# Editing a nanobody against a bacterial nucleotidyl transferase domain protein

The target, a bacterial polymerase nucleotidyl transferase domain-containing protein: MTATLQSVTDKVLPVLKEAGVTKSSLFGSYVRGDYRKDSDVDILVELPKGNSLLDLVRLEKKLEKALGKRVDLLTYNSVHPLLKDYISKDQLQIL

The starting nanobody: DVQLVESGGGLVQPGGSLRLSCAASESTFSYYNMAWYRQGPGEQRELVAVILYNGNADYADSVKGRFTISRDNAKNMVYLLMSNLRPEDTAVYYCNRRTSGPWGQGTQVTVSS

Co-folded model of the target and the binder:
């Protein structure tokens, strides 16, 4: 794990745990190592039961605040089937 | 990144209807979740509705039963059908996917008799 990837993980985990998230992965350019300074941080979560889609968007904003970077937050169940293969190849489970 | 252009706003009387449109420039937008936000005079921008790639949607309590979010993935469009409009719905409306970054100009909705 690169120092940058470890730094991202360290900032993300407290926010996810406070939100009650128990399963999460990073994917995309940060996992591949080809990110740029302005790259989005791509995150998968499993929402706790009872959470709405609005809670997903609110969690995304909290993650952006914690990271100081744009975040693309998806749920495992809301990933388009054509993306699933690409994500599984570059996925790193963090929670 | 996706360029997003909002349109369809206007002046309407209370109880009226409008359909807002959000045009996306990239074909990959169909893989991502989309949302509508609004910002009233002197207020912070608030989340109004969310739609997933597969059409599943959710709404803020203030608009439930009056607004419908939908999408047309073949056309890279997201819509917000607003019915039974109230003066409190007066705002600039923005679409966003959060993965593309900045806010557009938005589209003004004014509900006034």
């Amino acid at each position: 794990m690169t120092a940058t990837l470890q730094s991202v993980t360290d900032k993300v985990l407290p926010v996810l745990k406070e939100a009650g998230v128990t399963k999460s992965s990073l994917f995309g350019s940060y996992v591949r190592g080809d990110y740029r300074k302005d790259s989005d941080v791509d995150i998968l979560v499993e929402l706790p039961k009872g959470n709405s889609l609005l809670d997903l968007v609110r969690l995304e904003k909290k993650l952006e605040k914690a990271l100081g970077k744009r975040v693309d937050l998806l749920t495992y169940n809301s990933v388009h089937p054509l993306l699933k293969d690409y994500i599984s190849k570059d996925q790193l489970q963090i929670l | 990144d996706v360029q997003l252009v909002e349109s369809g706003g206007g002046l309407v009387q209370p109880g009226g209807s409008l359909r807002l449109s959000c045009a996306a420039s990239e074909s990959t937008f169909s893989y991502y979740n989309m949302a509508w936000y609004r910002q009233g005079p002197g207020e912070q921008r608030e989340l109004v509705a969310v739609i997933l790639y597969n059409g599943n949607a959710d709404y803020a309590d203030s608009v439930k039963g009056r607004f419908t979010i939908s999408r047309d993935n073949a056309k890279n469009m997201v819509y917000l059908l607003m019915s039974n409009l109230r003066p409190e719905d007066t705002a600039v409306y923005y679409c966003n996917r959060r993965t593309s970054g900045p806010w557009g100009q938005g589209t003004q909705v004014t509900v006034s008799s």

The site spans a helical surface from target Leu53 to Glu64, a strand from Val71 to Thr75, and the loop and helix running from Asn77 to Leu83. Residues are numbered sequentially along each chain, without an antibody numbering scheme. Nothing here has been assayed: all structures and effects on binding are model predictions.

Each mutant carries one edit to the incumbent, the best nanobody so far, and is compared with it.

## 1. Tyr32Ser

What does Tyr32Ser in CDR1 do to predicted binding?

It leaves it about the same. The tyrosine rests against target Asp72, while the much smaller serine makes no lasting contact. That contact therefore seems to contribute little in the starting design, which remains the incumbent.

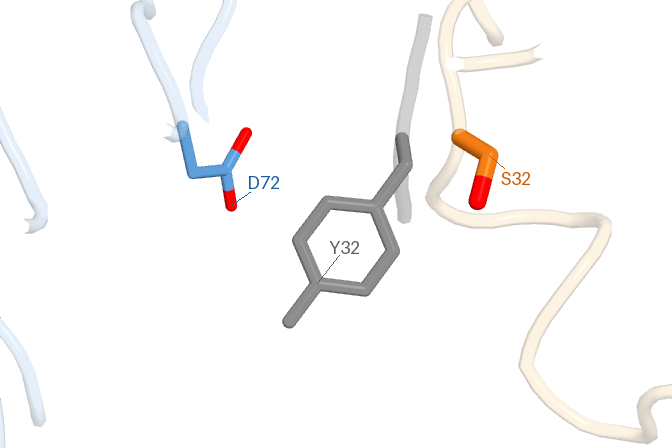
Tyr32Ser with target Asp72; in the close-ups, the old side chain is gray, the new one orange and target residues blue. Only one of the repeated predictions is pictured each time, with dashes for its possible hydrogen bonds; the discussion ignores those that don't recur across predictions.

## 2. Thr99Val

How does Thr99Val in CDR3 compare with the incumbent?

The two rank about level. Threonine has no steady partner here, whereas valine, with a methyl in place of the hydroxyl, lies against target Val57, Glu60 and Lys61. The position can reach the helix, but these added contacts bring no clear benefit, and the edit is not kept.

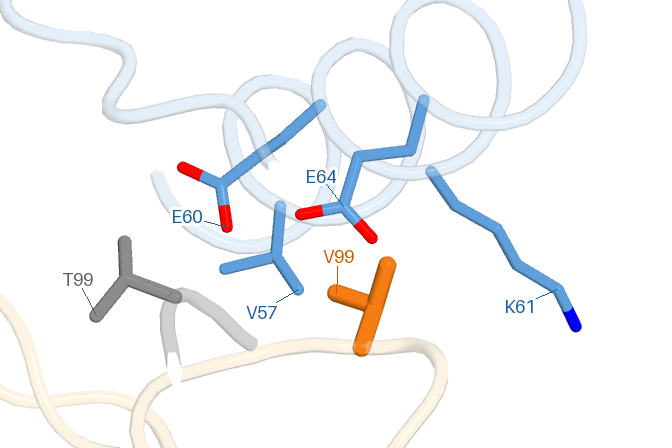
Thr99Val with target Val57, Glu60, Lys61 and Glu64, the old binder laid onto the new pose.

## 3. Tyr53Thr

Is Tyr53Thr in CDR2 expected to help or hurt?

It is expected to help, and the mutant becomes the incumbent. Tyrosine spreads across target Ser78, Val79, His80 and Pro81; threonine trades that coverage for a hydrogen bond to the Ser78 backbone. Binder Asn33 also gains a hydrogen bond to the backbone of target Leu73, and binder Asn54 meets target Ser78. The shorter side chain may let both loops settle where their polar groups find partners.

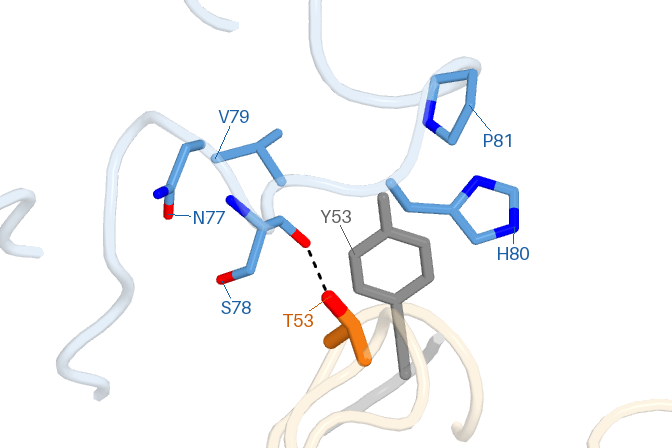
Tyr53Thr with target Asn77, Ser78, Val79, His80 and Pro81.

## 4. Leu52Met

Where does Leu52Met, also in CDR2, rank?

It ranks lower, so leucine stays. Leucine sits against target Leu53 and Ser78, and methionine keeps both while reaching Leu56 as well. The contacts alone do not explain the loss. Possibly the compact, branched leucine fits better than a flexible chain that must be held still on binding.

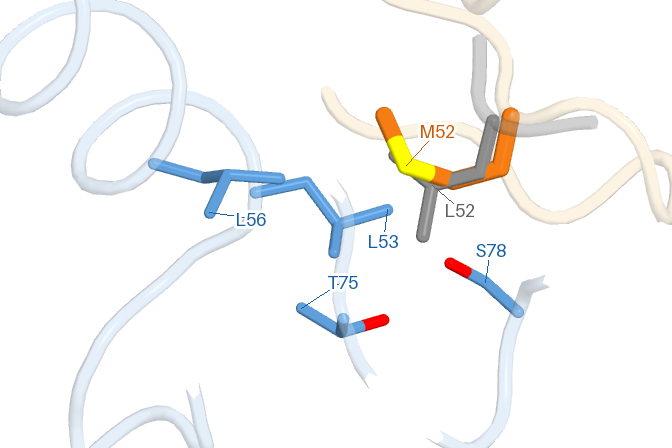
Leu52Met with target Leu53, Leu56, Thr75 and Ser78.

## 5. Pro102Leu

What follows from Pro102Leu at the end of CDR3?

A large predicted loss follows, and the edit is dropped. The proline has no steady contact with the target, yet the leucine mutant cannot be placed on the target with confidence. Proline restricts the backbone, so its role may be to shape CDR3 for the residues that do touch.

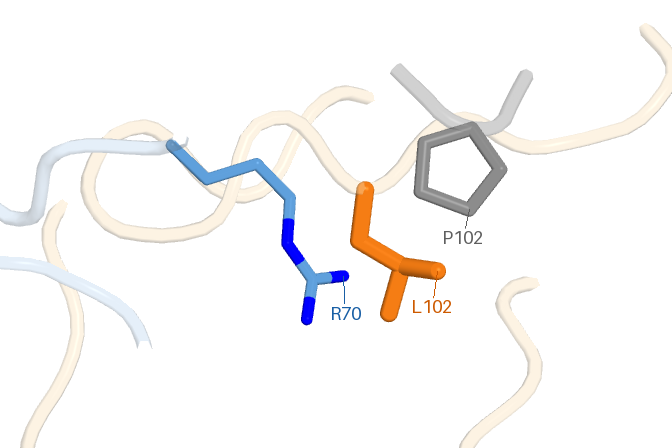
Pro102Leu with target Arg70, the mutant laid onto the earlier design's pose.

## 6. Thr53Arg

How does Thr53Arg fare in CDR2?

This mutant is predicted to bind far worse, and threonine is retained. The incumbent's hydrogen bond to the backbone of target Ser78 has no known counterpart, because the mutant's placement is uncertain. Size alone is an unlikely cause, since tyrosine was accommodated here. A long, positively charged side chain may be a poor match for this largely uncharged stretch.

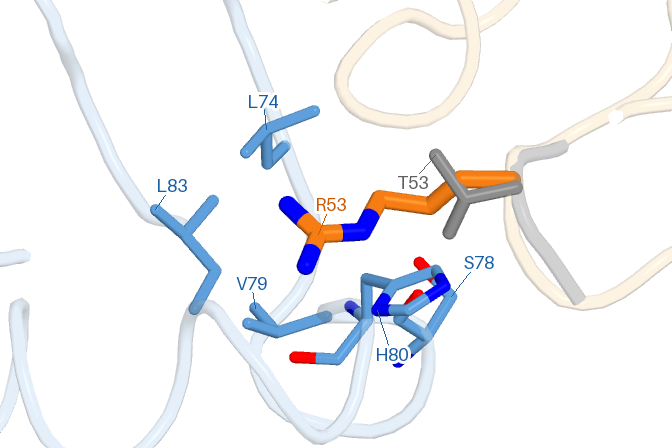
Thr53Arg with target Leu74, Ser78, Val79, His80 and Leu83, the mutant laid onto the earlier design's pose.

## 7. Ser100Lys

What is the effect of Ser100Lys in CDR3?

The mutant ranks far lower and is set aside. Serine donates a hydrogen bond to target Glu64. Lysine might seem a natural partner for that acid, but no reliable binding arrangement emerges. It may be too long for a spacing that suits serine, or its charge may be unwelcome near target Arg70.

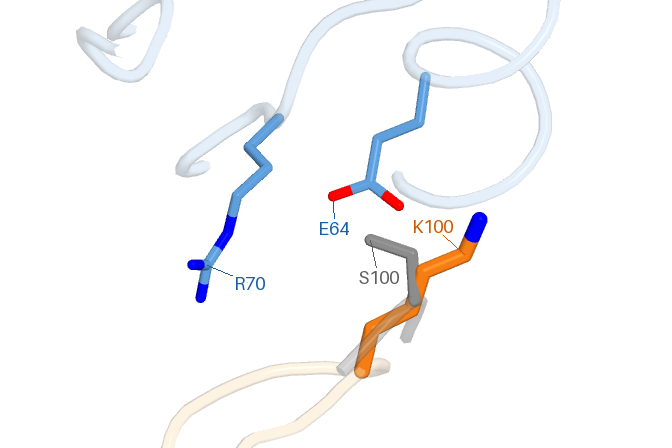
Ser100Lys with target Glu64 and Arg70.

## 8. Tyr59Phe

Does Tyr59Phe, at the far end of CDR2, change the ranking?

Not appreciably, and the incumbent stands. Both rings only graze target Leu54. The edit removes just a hydroxyl, which appears to do little at this edge of the interface.

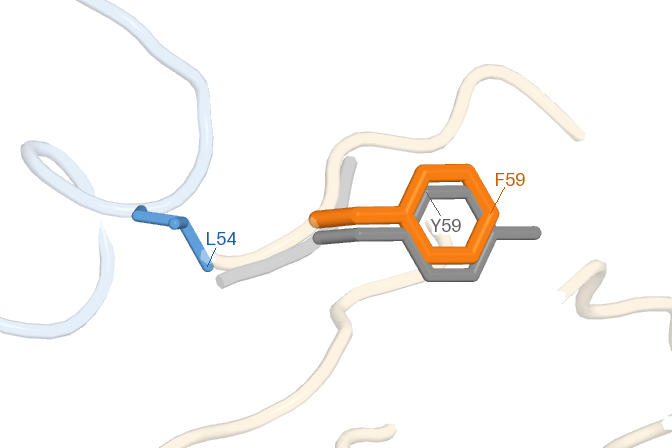
Tyr59Phe with target Leu54.

## 9. Arg98Gln

What does the model make of Arg98Gln in CDR3?

It predicts essentially no change, so the edit is not adopted. Arginine forms salt bridges with target Asp40 and Asp72, but also presses against the like-charged Arg70. Neutral glutamine instead hydrogen-bonds to target Asp72 and the Val71 backbone. Elsewhere, the backbone of binder Ser100 gains a hydrogen bond to target Glu64, while binder Asp1 loses its salt bridge to target Arg70. The gains and losses plausibly cancel.

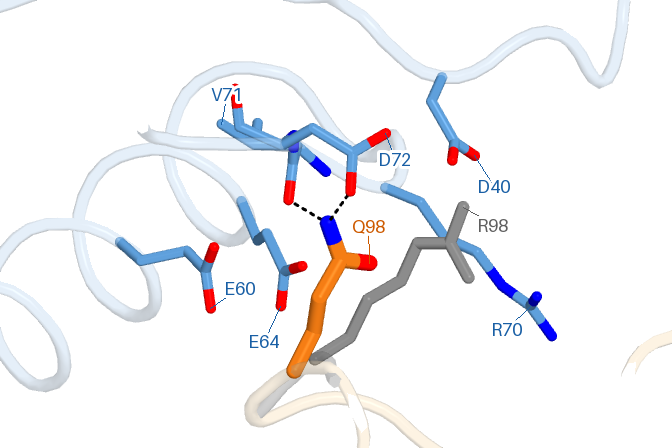
Arg98Gln with target Asp40, Glu60, Glu64, Arg70, Val71 and Asp72.

## 10. Arg98Asn

How does Arg98Asn rank at the same position?

It ranks higher and takes over as the incumbent. Like glutamine, asparagine gives up arginine's salt bridges, avoids its charge conflict, and hydrogen-bonds to target Asp72 and the Val71 backbone. The backbone bond from binder Ser100 to target Glu64 appears again too.

Unlike glutamine, asparagine also stays in contact with target Arg70. Removing the charge was not enough with glutamine, so the advantage probably lies in a shorter amide fitting more closely against the strand.

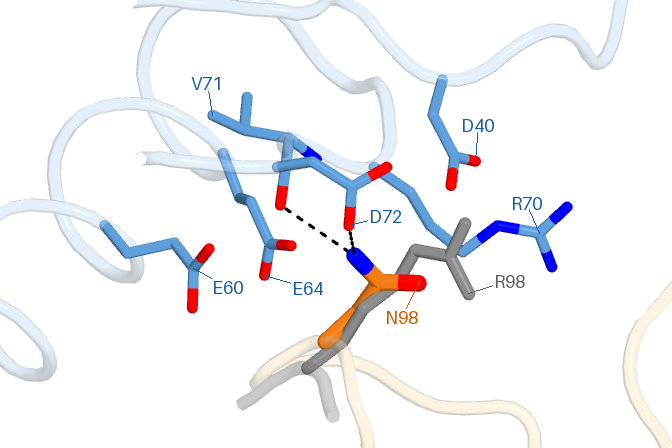
Arg98Asn with target Asp40, Glu60, Glu64, Arg70, Val71 and Asp72.

## 11. Thr99Pro

What happens with Thr99Pro in CDR3?

The result is a large predicted gain, and the edit is carried forward. In the incumbent, threonine now touches target Glu60 and Lys61 and hydrogen-bonds to Glu64. Proline gives up that bond but nestles against all of these residues and Val57.

Valine reached much of this surface without benefit, although in an earlier design. That suggests proline offers more than a nonpolar surface, perhaps by fixing the loop in a shape that suits the helix.

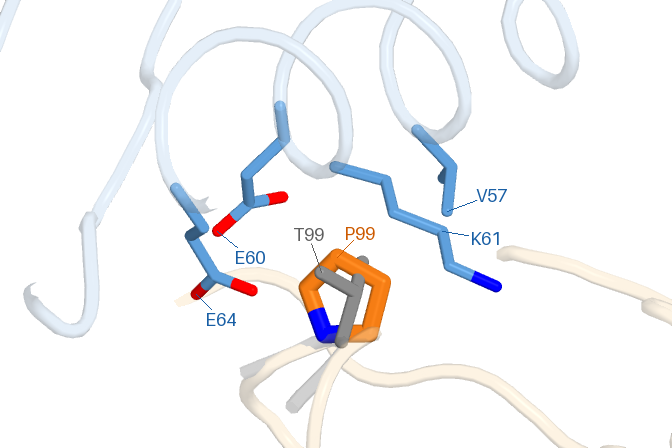
Thr99Pro with target Val57, Glu60, Lys61 and Glu64.

## 12. Pro102Tyr

Is Pro102Tyr in CDR3 predicted to bind better or worse?

It is predicted to bind far worse, and proline stays. The proline now brushes target Arg70, while tyrosine finds no steady partner. The wider interface shifts: binder Tyr31 loses target Leu83, binder Tyr32 loses target Asp72, and binder Asn33 loses its bond to the target Leu73 backbone.

Binder Asn98 and Pro99 pick up target Val57 and Val71, respectively, but binder Arg97 comes close to the like-charged target Arg70. As with leucine, the damage suggests that this proline supports the loop's geometry.

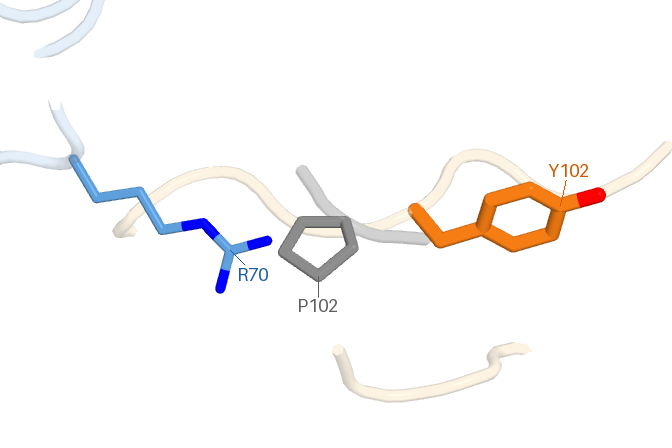
Pro102Tyr with target Arg70.

## 13. Leu52Phe

What does Leu52Phe do in CDR2?

It is expected to hurt badly and is not kept. Leucine fits against target Leu53 and Ser78, whereas the phenylalanine mutant has no dependable predicted position. Together with methionine's result, this suggests a space that is selective for shape, where a rigid ring is harder to accommodate than a flexible chain.

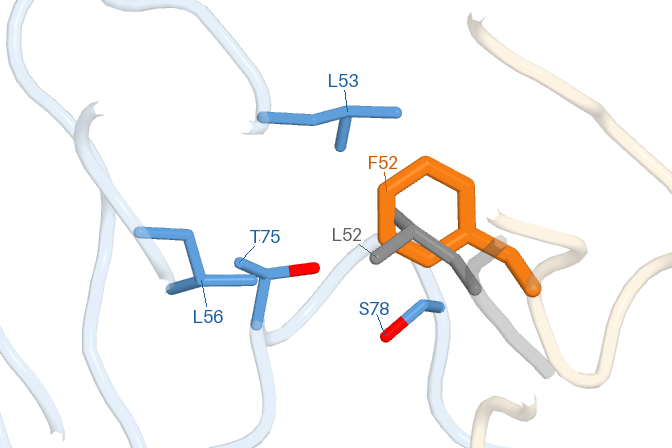
Leu52Phe with target Leu53, Leu56, Thr75 and Ser78.

## 14. Pro99Arg

Where does Pro99Arg leave the design?

It ranks far worse, so the incumbent is unchanged. Proline's close fit against target Val57, Glu60, Lys61 and Glu64 gives way to glancing contact with the two glutamates, despite arginine's opposite charge. Binder Asn98 loses its hydrogen bonds to target Asp72 and the Val71 backbone, although binder Pro102 settles against target Arg70. A long, flexible residue here seems to disturb its neighbor as well as fitting poorly itself.

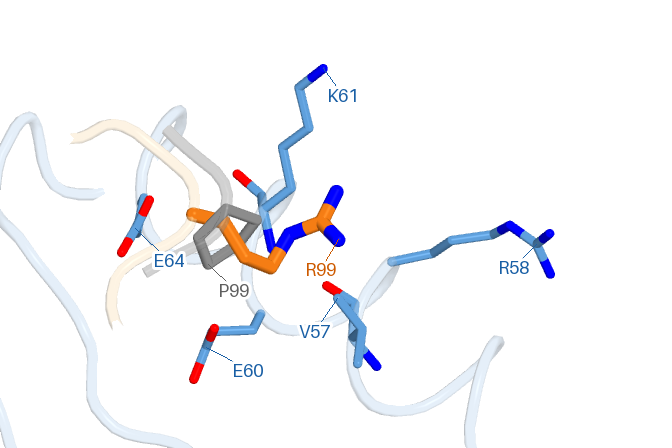
Pro99Arg with target Val57, Arg58, Glu60, Lys61 and Glu64.

## 15. Asn33Phe

How does Asn33Phe in CDR1 compare?

It brings a predicted loss, and asparagine is retained. Asparagine hydrogen-bonds to the backbone of target Leu73; phenylalanine cannot, and lies against target Leu56, Val57 and Glu60 instead. Binder Val50 gains contact with target Leu54, but binder Asp58 loses it. Binder Asn54 also leaves target Ser78, and binder Asn98 loses its bond to target Asp72. The new nonpolar contacts apparently fail to repay the lost polar ones.

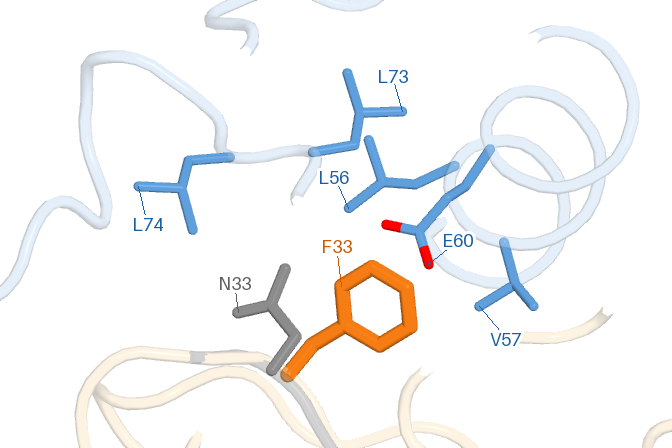
Asn33Phe with target Leu56, Val57, Glu60, Leu73 and Leu74.

## 16. Ser30Asp

What comes of Ser30Asp in CDR1?

The ranking hardly moves, and the incumbent stays. Serine and aspartate both make only slight contact with target His80. The added negative charge probably sits too far out on the rim to matter.

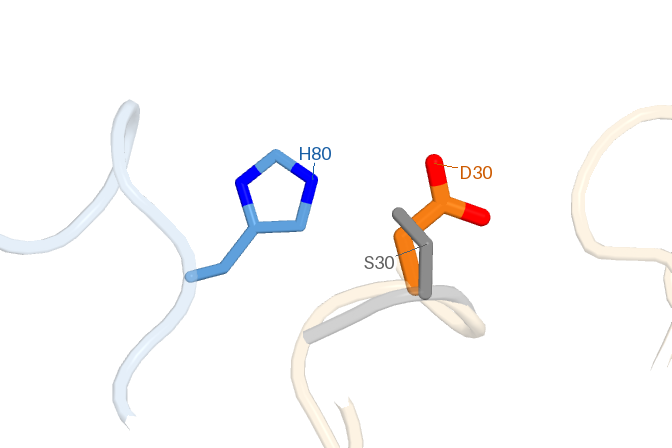
Ser30Asp with target His80.

## What the target wants from a binder

The best design overall is Tyr53Thr/Arg98Asn/Thr99Pro, which ranks far higher than the start and has a confidently predicted interface.

Its sequence: DVQLVESGGGLVQPGGSLRLSCAASESTFSYYNMAWYRQGPGEQRELVAVILTNGNADYADSVKGRFTISRDNAKNMVYLLMSNLRPEDTAVYYCNRNPSGPWGQGTQVTVSS

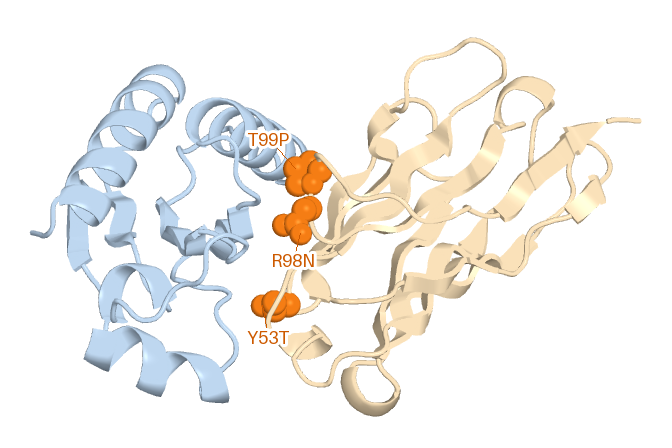
The final complex, with the target in pale blue, the binder in pale orange and side chains that differ from the start as orange spheres.

The predictions favor compact nonpolar side chains against the target's helical surface. Binder Leu47, Val50 and Leu52 cover the patch formed by target Leu53, Leu54 and Val57, with leucine preferred among the residues tried at 52. Proline at binder position 99 fits the stretch from target Val57 to Glu64, and proline at 102 appears to support the loop.

They also favor short polar side chains that meet the target's backbone: binder Asn33 at Leu73, Thr53 at Ser78, and Asn98 at Val71, where it also bonds to the Asp72 side chain. Binder Ser100 holds target Glu64 through both side chain and backbone.

Other modelled contacts were never tested by an edit. Binder Arg97 pairs with target Asp40 and Asp72, binder Asp58 bonds to the target Leu53 backbone, and binder Tyr31 covers target His80, Leu82 and Leu83. Binder positions 30, 32 and 59 each tolerate the one edit tried.

The predictions argue against long, positively charged residues at binder positions 53, 99 and 100, aromatic rings at 33 and 52, and replacing Pro102. Close fit and well-placed hydrogen bonds appear to count for more here than extra contact or a nearby opposite charge.